A nanobody against the J domain of HscB

The surface covered by this nanobody lay mostly on helices of the J domain of the co-chaperone HscB homolog from Neisseria meningitidis serogroup C / serotype 2a. It was a patch of leucine, methionine and phenylalanine side chains interspersed with polar and charged ones, and it ran into a loop near the domain's amino terminus.

Target sequence: QYFTLFRIEPAFDIDTENLEQTYRALAARFHPDKFASASAFEQKQAVMMSSTINDAYRTLKNPIDRAAYLLKT

Starting nanobody: EVQLVESGGGLVQPGGSLRLSCAASGRIVDILYMAWYRQAPGKGRELVAGIILGKPPSYADSVKGRFTISRDNAKNTLYLQMNSLRPEDTAVYYCVAFALVRPRGSGLGGEYNDYWGQGTLVTVSS

A model of the two together, with the target as the first chain:
Amino acid sequence: QYFTLFRIEPAFDIDTENLEQTYRALAARFHPDKFASASAFEQKQAVMMSSTINDAYRTLKNPIDRAAYLLKT
Amino acid sequence: EVQLVESGGGLVQPGGSLRLSCAASGRIVDILYMAWYRQAPGKGRELVAGIILGKPPSYADSVKGRFTISRDNAKNTLYLQMNSLRPEDTAVYYCVAFALVRPRGSGLGGEYNDYWGQGTLVTVSS
């Protein structure tokens, strides 16, 4: 569901501006600085959230990786 | 309008079990993260267990081996099976979701928000 994460329709060609804008918002929300006072466990969860967001973004940003993801799903 | 409704709390003796449920409703497009937090009297709110989309469940050290979090995606329902309960598990348990919600008529848009339930009280006492 990488496309849904970024509020875009599954397709080989996508709105890359929307992808980038959504990525920046999600990355800012789960940035480690937002969790400096949280428990170690909660900080680890935030890192996993950021990793999930980054993996999805990297996959959809690259046209070859995006095409491979689209065909696999 | 998104609502999270918890149920299943109550009074139980040490060593007992309870199963909490959290039903999510509304115009939800996708849920990236669901979790259980708890807040004991006089203490801060703490993360107990969570499920991130595409990742295995995660647990606080204090509940590993005793609690199991699970999610029924078809029903948008989150569960927490609590076994071997201890007095220190006494708290109000809150369901949380970080979800993409699309207002009626908004097309492919939508907004991410955090949503919290009202909480359900778990009391573990003799």
């Amino acid at each position: 569901q990488y496309f849904t994460l970024f509020r875009i329709e599954p397709a080989f060609d996508i709105d890359t501006e929307n992808l980038e804008q959504t990525y920046r918002a999600l990355a800012a929300r789960f940035h480690p600085d937002k969790f400096a006072s949280a428990s170690a466990f909660e900080q680890k969860q935030a890192v996993m959230m950021s990793s999930t967001i980054n993996d999805a973004y990297r996959t959809l940003k690259n046209p070859i990786d995006r095409a491979a993801y689209l065909l696999k799903t | 309008e998104v609502q999270l409704v918890e149920s299943g709390g109550g009074l139980v003796q040490p060593g007992g079990s309870l199963r909490l449920s959290c039903a999510a409703s509304g115009r939800i497009v996708d849920i990236l993260y669901m979790a259980w937090y708890r807040q004991a009297p006089g203490k801060g709110r703490e993360l107990v267990a969570g499920i991130i989309l595409g990742k295995p469940p995660s647990y606080a050290d204090s509940v590993k081996g005793r609690f199991t979090i699970s999610r029924d995606n078809a029903k948008n329902t989150l569960y927490l099976q609590m076994n071997s309960l201890r007095p220190e598990d006494t708290a109000v348990y809150y369901c949380v979701a970080f979800a993409l919600v699309r207002p009626r008529g908004s097309g492919l848009g939508g907004e991410y928000n955090d949503y919290w339930g009202q909480g359900t009280l778990v009391t573990v006492s003799s």

Residues are numbered sequentially along each chain, with no antibody numbering scheme. Every structure and binding effect described here was predicted by computation, and none was measured. Each step mutated the binder and was compared with the reference, the best design up to that point.

The first step put aspartate in place of Tyr112 in CDR3. The tyrosine lay against the target's Leu5 and Leu26 and hydrogen-bonded to the Leu5 backbone. Predicted affinity was lower, and the starting design remained the reference. Aspartate formed a salt bridge with target Arg7, and other binder contacts shifted, but this apparently did not repay the loss of the ring and its hydrogen bond.

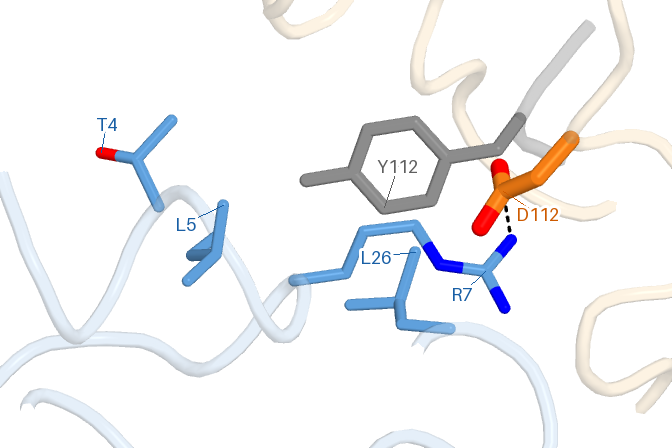
Aspartate (new side chain, orange) in place of Tyr112 (old side chain, gray), with target Leu5, Arg7 and Leu26 in blue. Only one of the repeated predictions is pictured each time, with dashes for its possible hydrogen bonds; the text counts only contacts that most of the models share.

Next came methionine in place of Leu32, a CDR1 residue touching the target's Leu5 and Met49. Predicted binding was essentially unchanged, so leucine stayed. Methionine kept both contacts and also reached target Ile53, suggesting that either hydrophobic side chain filled the space adequately.

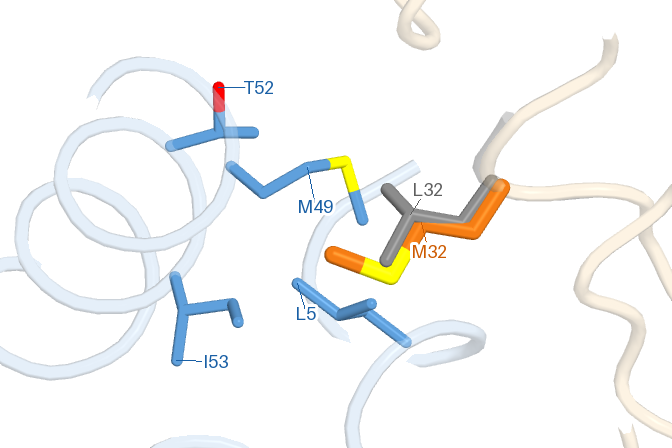
Methionine in place of Leu32, beside target Leu5, Met49 and Ile53.

The third step combined glutamine in place of Val29 in CDR1 with arginine in place of Leu108 in CDR3. The valine only grazed target Thr4, and the leucine had no lasting partner. The pair was expected to make little difference and was not kept. Neither new side chain engaged the target more than the old one, which probably explained the tolerance.

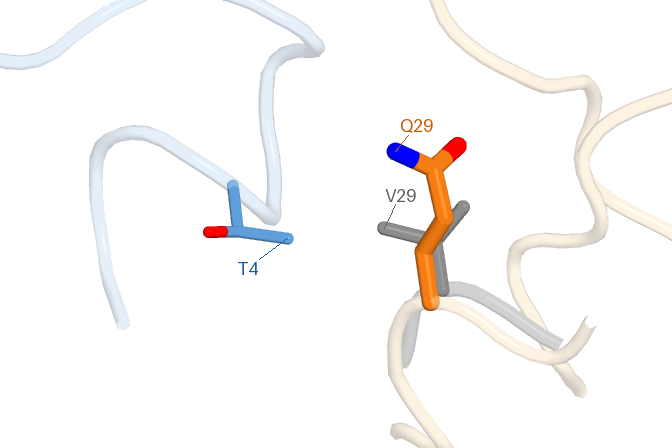
Glutamine in place of Val29, near target Thr4.

Leucine was then tried in place of Tyr112, whose ring met the target's Leu5 and Leu26. This variant was predicted to bind far more weakly. Leucine touched target Leu26 but lost both the packing and the hydrogen bond at Leu5, while the binder's Tyr33 came away from target Met49. Hydrophobicity alone seemed insufficient here, and leucine had no salt bridge to soften the loss as aspartate perhaps had.

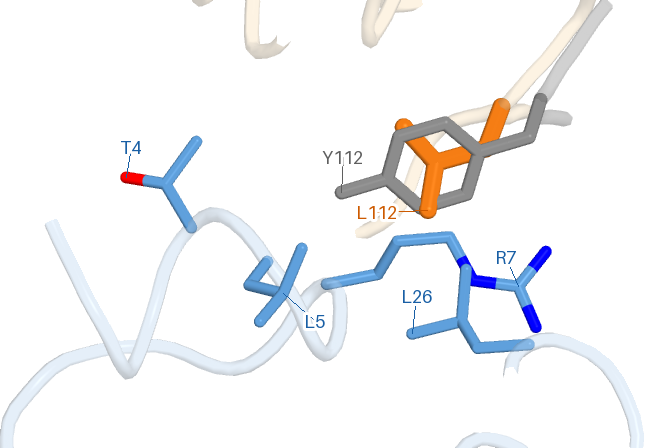
Leucine in place of Tyr112, with target Leu5, Arg7 and Leu26.

The fifth step put leucine in place of Ile52 in CDR2 and proline in place of Phe98 in CDR3. The isoleucine rested on the target's Met48 and Met49, and the phenylalanine on its Leu26, Arg29 and Phe30. Predicted affinity was much lower. The variant could not be placed reliably on the target, leaving no new contacts to interpret. Proline removed the ring and may have distorted the backbone, but the two mutations' effects could not be separated.

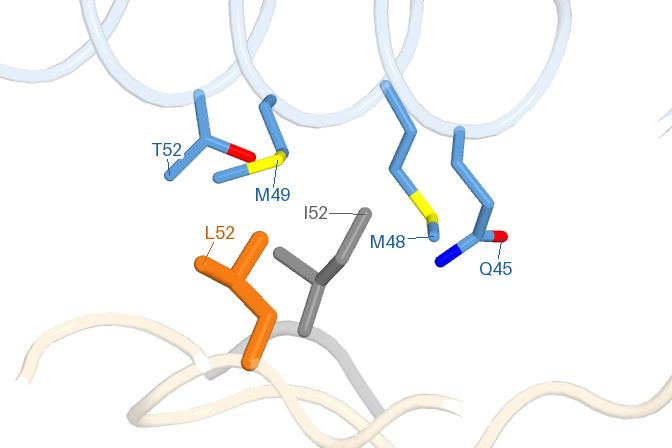
Leucine in place of Ile52, with target Gln45, Met48 and Met49.

Glutamate went in place of Ser58, a CDR2 residue that touched target Phe41 and hydrogen-bonded to target Gln45. Predicted affinity hardly moved, and serine was retained. Glutamate lay along the target's Phe41, Gln45 and Met48 and paired with its Lys44. The lost hydrogen bond and the cost of drawing a charge out of water may have offset those additions.

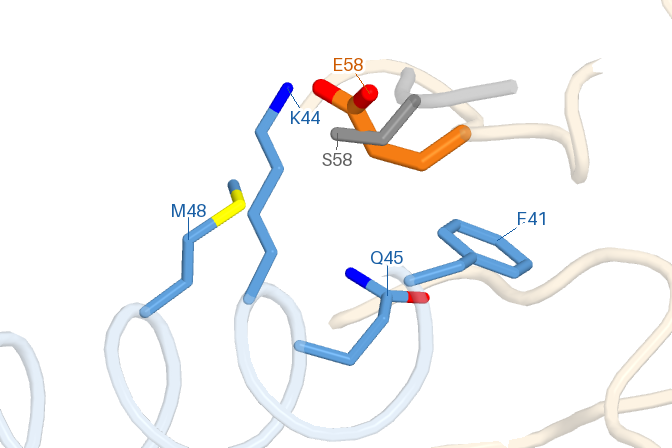
Glutamate in place of Ser58, among target Phe41, Lys44, Gln45 and Met48.

The seventh step put leucine in place of Phe98, the ring against the target's Leu26, Arg29 and Phe30. The mutation was expected to hurt binding. Of those partners, leucine reached only Phe30. A broad, flat ring probably spanned this patch in a way that a smaller, branched side chain could not.

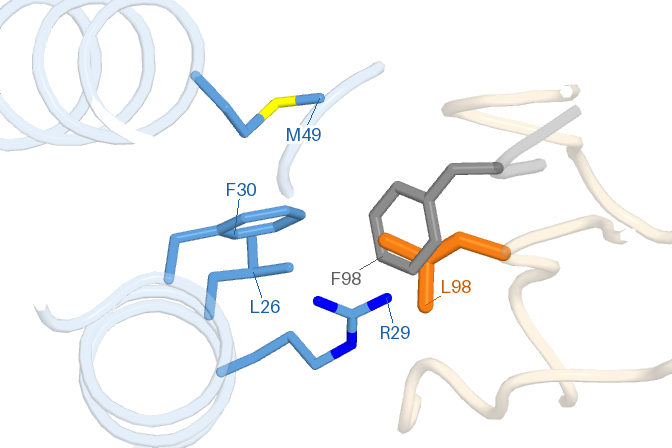
Leucine in place of Phe98, facing target Leu26, Arg29 and Phe30.

Two CDR3 neighbours then changed together, with aspartate in place of Leu108 and leucine in place of Gly109. Neither original residue was in steady contact with the target. The variant was predicted to bind more tightly and became the reference. The binder's Leu109 now leaned on target Arg7, while its Asp108 remained unengaged. Packing along the arginine's hydrocarbon stem was a plausible benefit, as was a polar residue at a position off the interface, but neither mutation was tested alone.

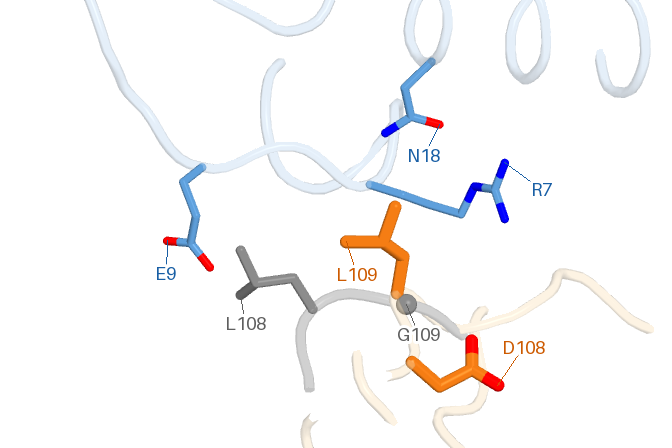
Aspartate in place of Leu108 and leucine in place of Gly109, near target Arg7, Glu9 and Asn18.

On that reference, tryptophan went in place of Leu109, which touched only target Arg7. Predicted affinity was about the same, so leucine stayed. Tryptophan spread across the target's Thr4, Arg7, Ile8 and Glu9 and hydrogen-bonded to the Arg7 backbone. These contacts did not explain the lack of gain, though fixing a large ring against a loop may have carried its own cost.

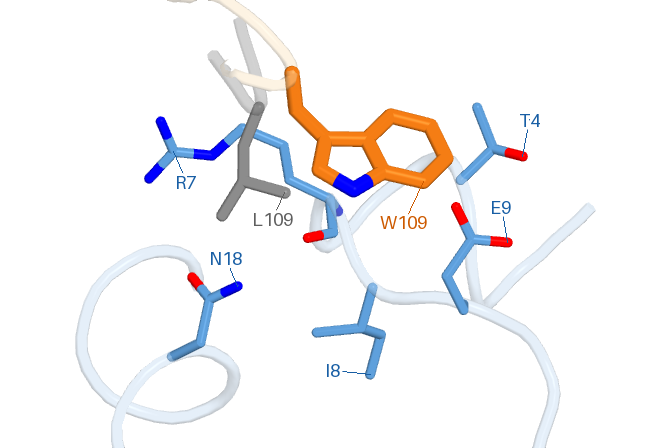
Tryptophan in place of Leu109, with target Thr4, Arg7, Ile8 and Glu9.

The tenth step put aspartate in place of Leu100, another CDR3 residue against target Arg7. Predicted affinity fell sharply. Aspartate made a salt bridge with that arginine, and the binder's Arg104 made one with target Glu9. However, the binder's Gly110 lost its backbone hydrogen bond to target Arg7, and its Tyr112 stopped packing against target Leu5. The charge seemed to have rearranged CDR3 at the expense of more valuable contacts.

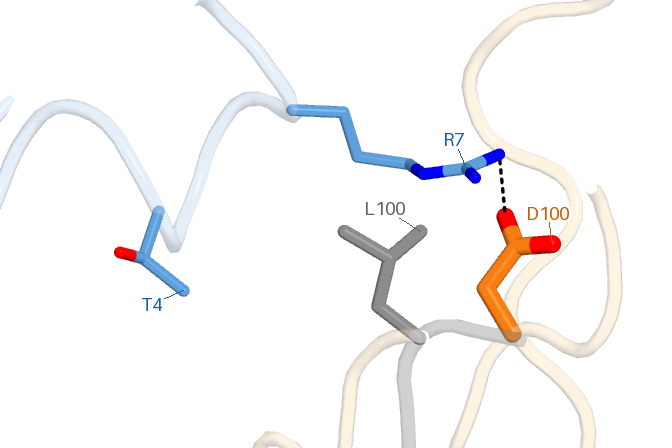
Aspartate in place of Leu100, beside target Thr4 and Arg7.

Valine was next put in place of Lys55 in CDR2, which lay against target Met48. The variant was predicted to bind more weakly. Valine lost that contact and merely brushed the target's Leu5 and Thr52. A short, branched side chain may have been a poor substitute for lysine's long, flexible one.

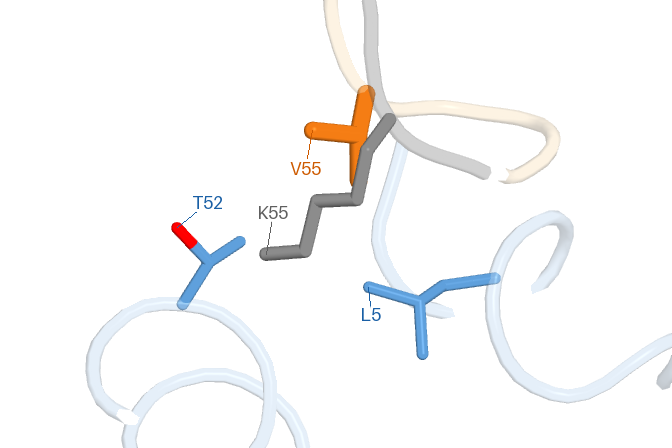
Valine in place of Lys55, near target Leu5 and Thr52, with the old binder superimposed on the new pose.

The twelfth step put glycine in place of Phe98, opposite the target's Leu26, Arg29 and Phe30. This was expected to hurt badly. Glycine made no stable contact, CDR1 shifted its contacts toward target Thr4 and Phe30, and the binder's Tyr112 lost its hydrogen bond to target Leu5. Together with the milder predicted loss for leucine, this suggested that the ring both filled the patch and kept its neighbours in position.

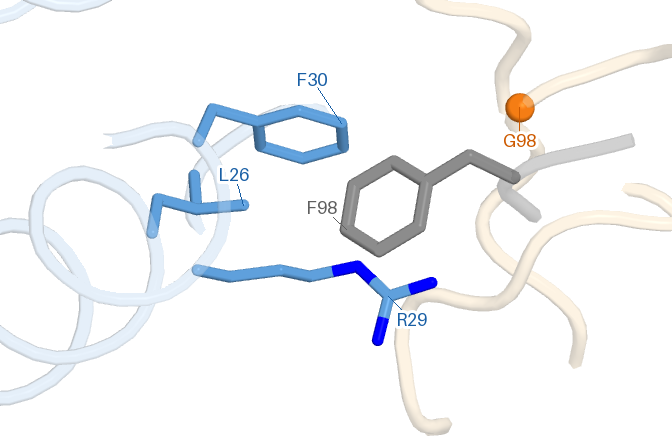
Glycine in place of Phe98, with target Leu26, Arg29 and Phe30.

Lysine in place of Tyr112 was then paired with valine in place of Asp114. The tyrosine engaged the target's Leu5 and Leu26, and the aspartate, also in CDR3, formed a salt bridge with target Arg29. Binding was predicted to be far weaker, and no trustworthy arrangement of the complex emerged. Losing a ring and a charge pair together was a likely cause, with each mutation's share unknown.

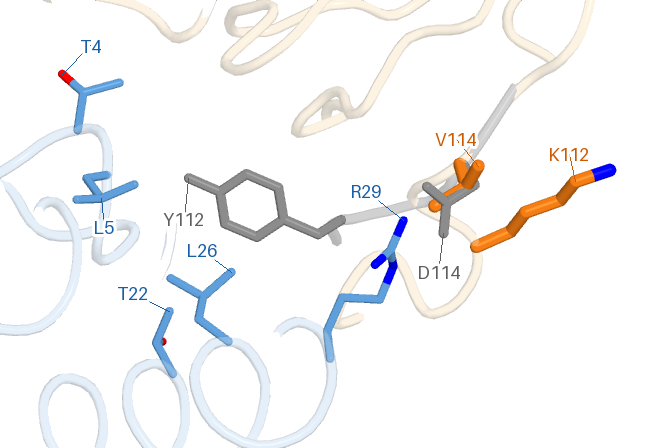
Lysine in place of Tyr112 and valine in place of Asp114, overlaid on the earlier design's pose near target Leu5, Leu26 and Arg29.

The fourteenth step put threonine in place of Lys55, which touched target Met48, and glutamate in place of Asp114, the partner of target Arg29. Predicted affinity was much lower. Both interactions survived, so the contacts did not explain the result. Glutamate's extra length or threonine's branching might have spoiled the fit, but neither could be singled out.

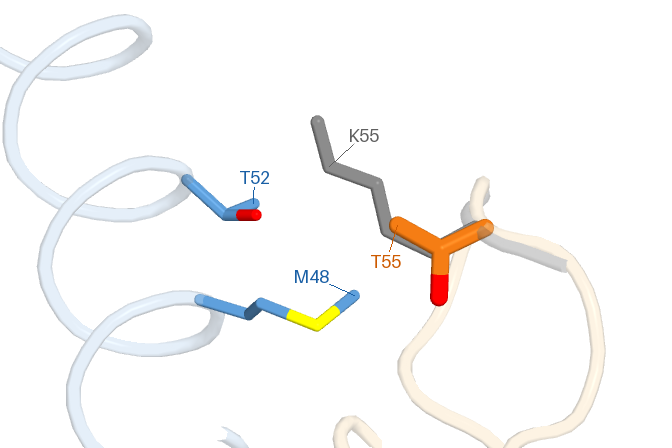
Threonine in place of Lys55, beside target Met48 and Thr52.

Tryptophan in place of Tyr112 followed, at the site bounded by target Leu5 and Leu26. The mutation was expected to help, and it joined the reference. Tryptophan preserved both packing contacts and the hydrogen bond to the target's Leu5 backbone, and it also touched target Arg7, although the binder's Leu32 slipped off target Leu5. A large aromatic side chain able to donate a hydrogen bond appeared to suit the site, a combination that aspartate, leucine and lysine all lacked.

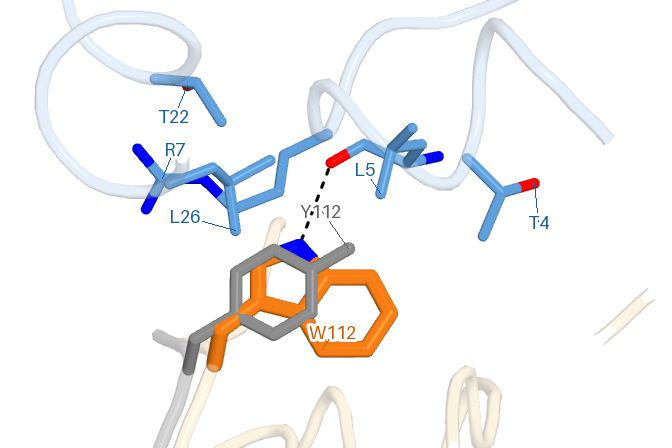
Tryptophan in place of Tyr112, with target Leu5, Arg7, Thr22 and Leu26.

The sixteenth step put leucine in place of Asp30, a CDR1 residue resting against target Thr4. Predicted affinity was higher, and the mutation was carried forward. Leucine touched the same threonine, so no new partner accounted for the gain. It may have matched the threonine's methyl group better while sparing the partial burial of a charge.

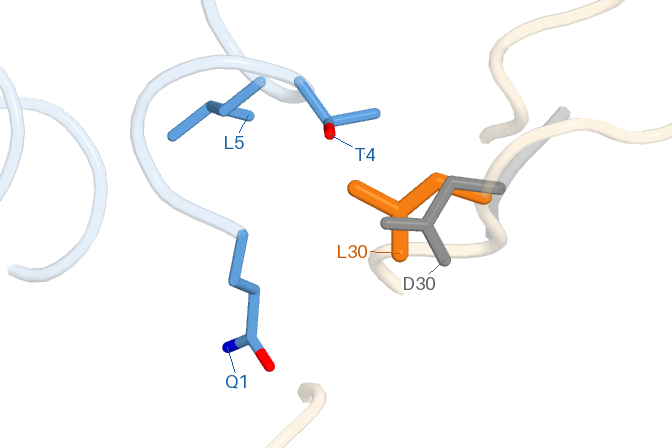
Leucine in place of Asp30, near target Gln1, Thr4 and Leu5.

Phenylalanine was then put in place of Leu53, a CDR2 residue with no persistent target contact. Predicted binding stayed about level, and the reference stood. The ring reached target Gln1, but a contact with a probably mobile chain end seemed to be worth little.

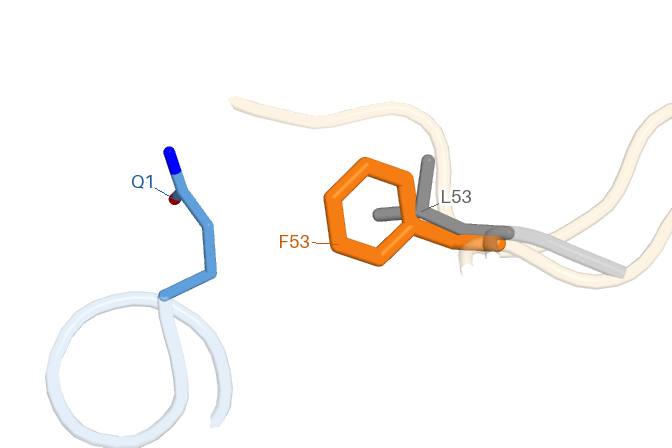
Phenylalanine in place of Leu53, beside target Gln1.

The best design was therefore the one from the sixteenth step. It carried leucine in place of Asp30, aspartate in place of Leu108, leucine in place of Gly109 and tryptophan in place of Tyr112. It was predicted to bind far more tightly than the start, and its interface was modelled with confidence, although Trp112's contact with target Arg7 did not persist.

Best design: EVQLVESGGGLVQPGGSLRLSCAASGRIVLILYMAWYRQAPGKGRELVAGIILGKPPSYADSVKGRFTISRDNAKNTLYLQMNSLRPEDTAVYYCVAFALVRPRGSGDLGEWNDYWGQGTLVTVSS

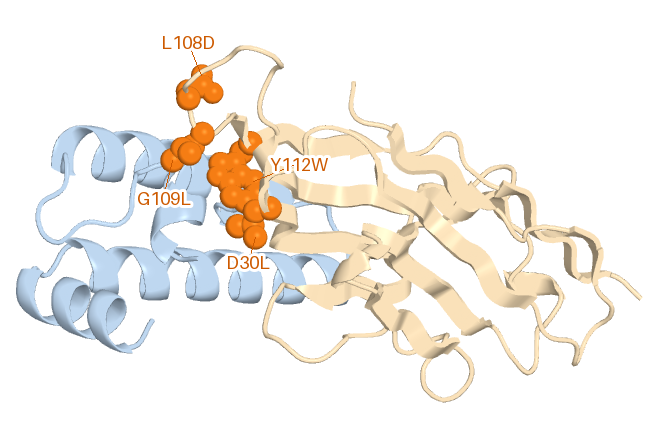
The whole final complex, with the target pale blue, the binder pale orange and the side chains that differ from the start as orange spheres.

For this target, the predictions favored two aromatic anchors in the binder's CDR3. Phenylalanine at 98 covered the target's Leu26, Arg29 and Phe30, and a hydrogen-bonding ring at 112, preferably tryptophan, met the target's Leu5 and Leu26. Around target Thr4 and Arg7, they favored leucine at binder positions 30 and 100, with the Gly110 backbone hydrogen bond intact. Leucine or tryptophan served about equally at 109, alongside Asp108. The binder's Asp114, paired with target Arg29, was best left alone, though it changed only in double mutations. So was its Lys55, despite having no steady contact in the final model.

The rest of the modelled interface set the binder's Leu32, Tyr33 and Ile52 on the target patch of Met48 and Met49. The binder's Ser58 and framework residues Tyr37, Leu47 and Ala60 covered the target's Phe41, Glu42 and Gln45, although the framework was never varied. The predictions argued against shrinking either aromatic anchor or trading hydrophobic packing for a salt bridge to target Arg7, and extra contacts from binder positions 32, 53, 58 and 109 did not by themselves raise predicted affinity.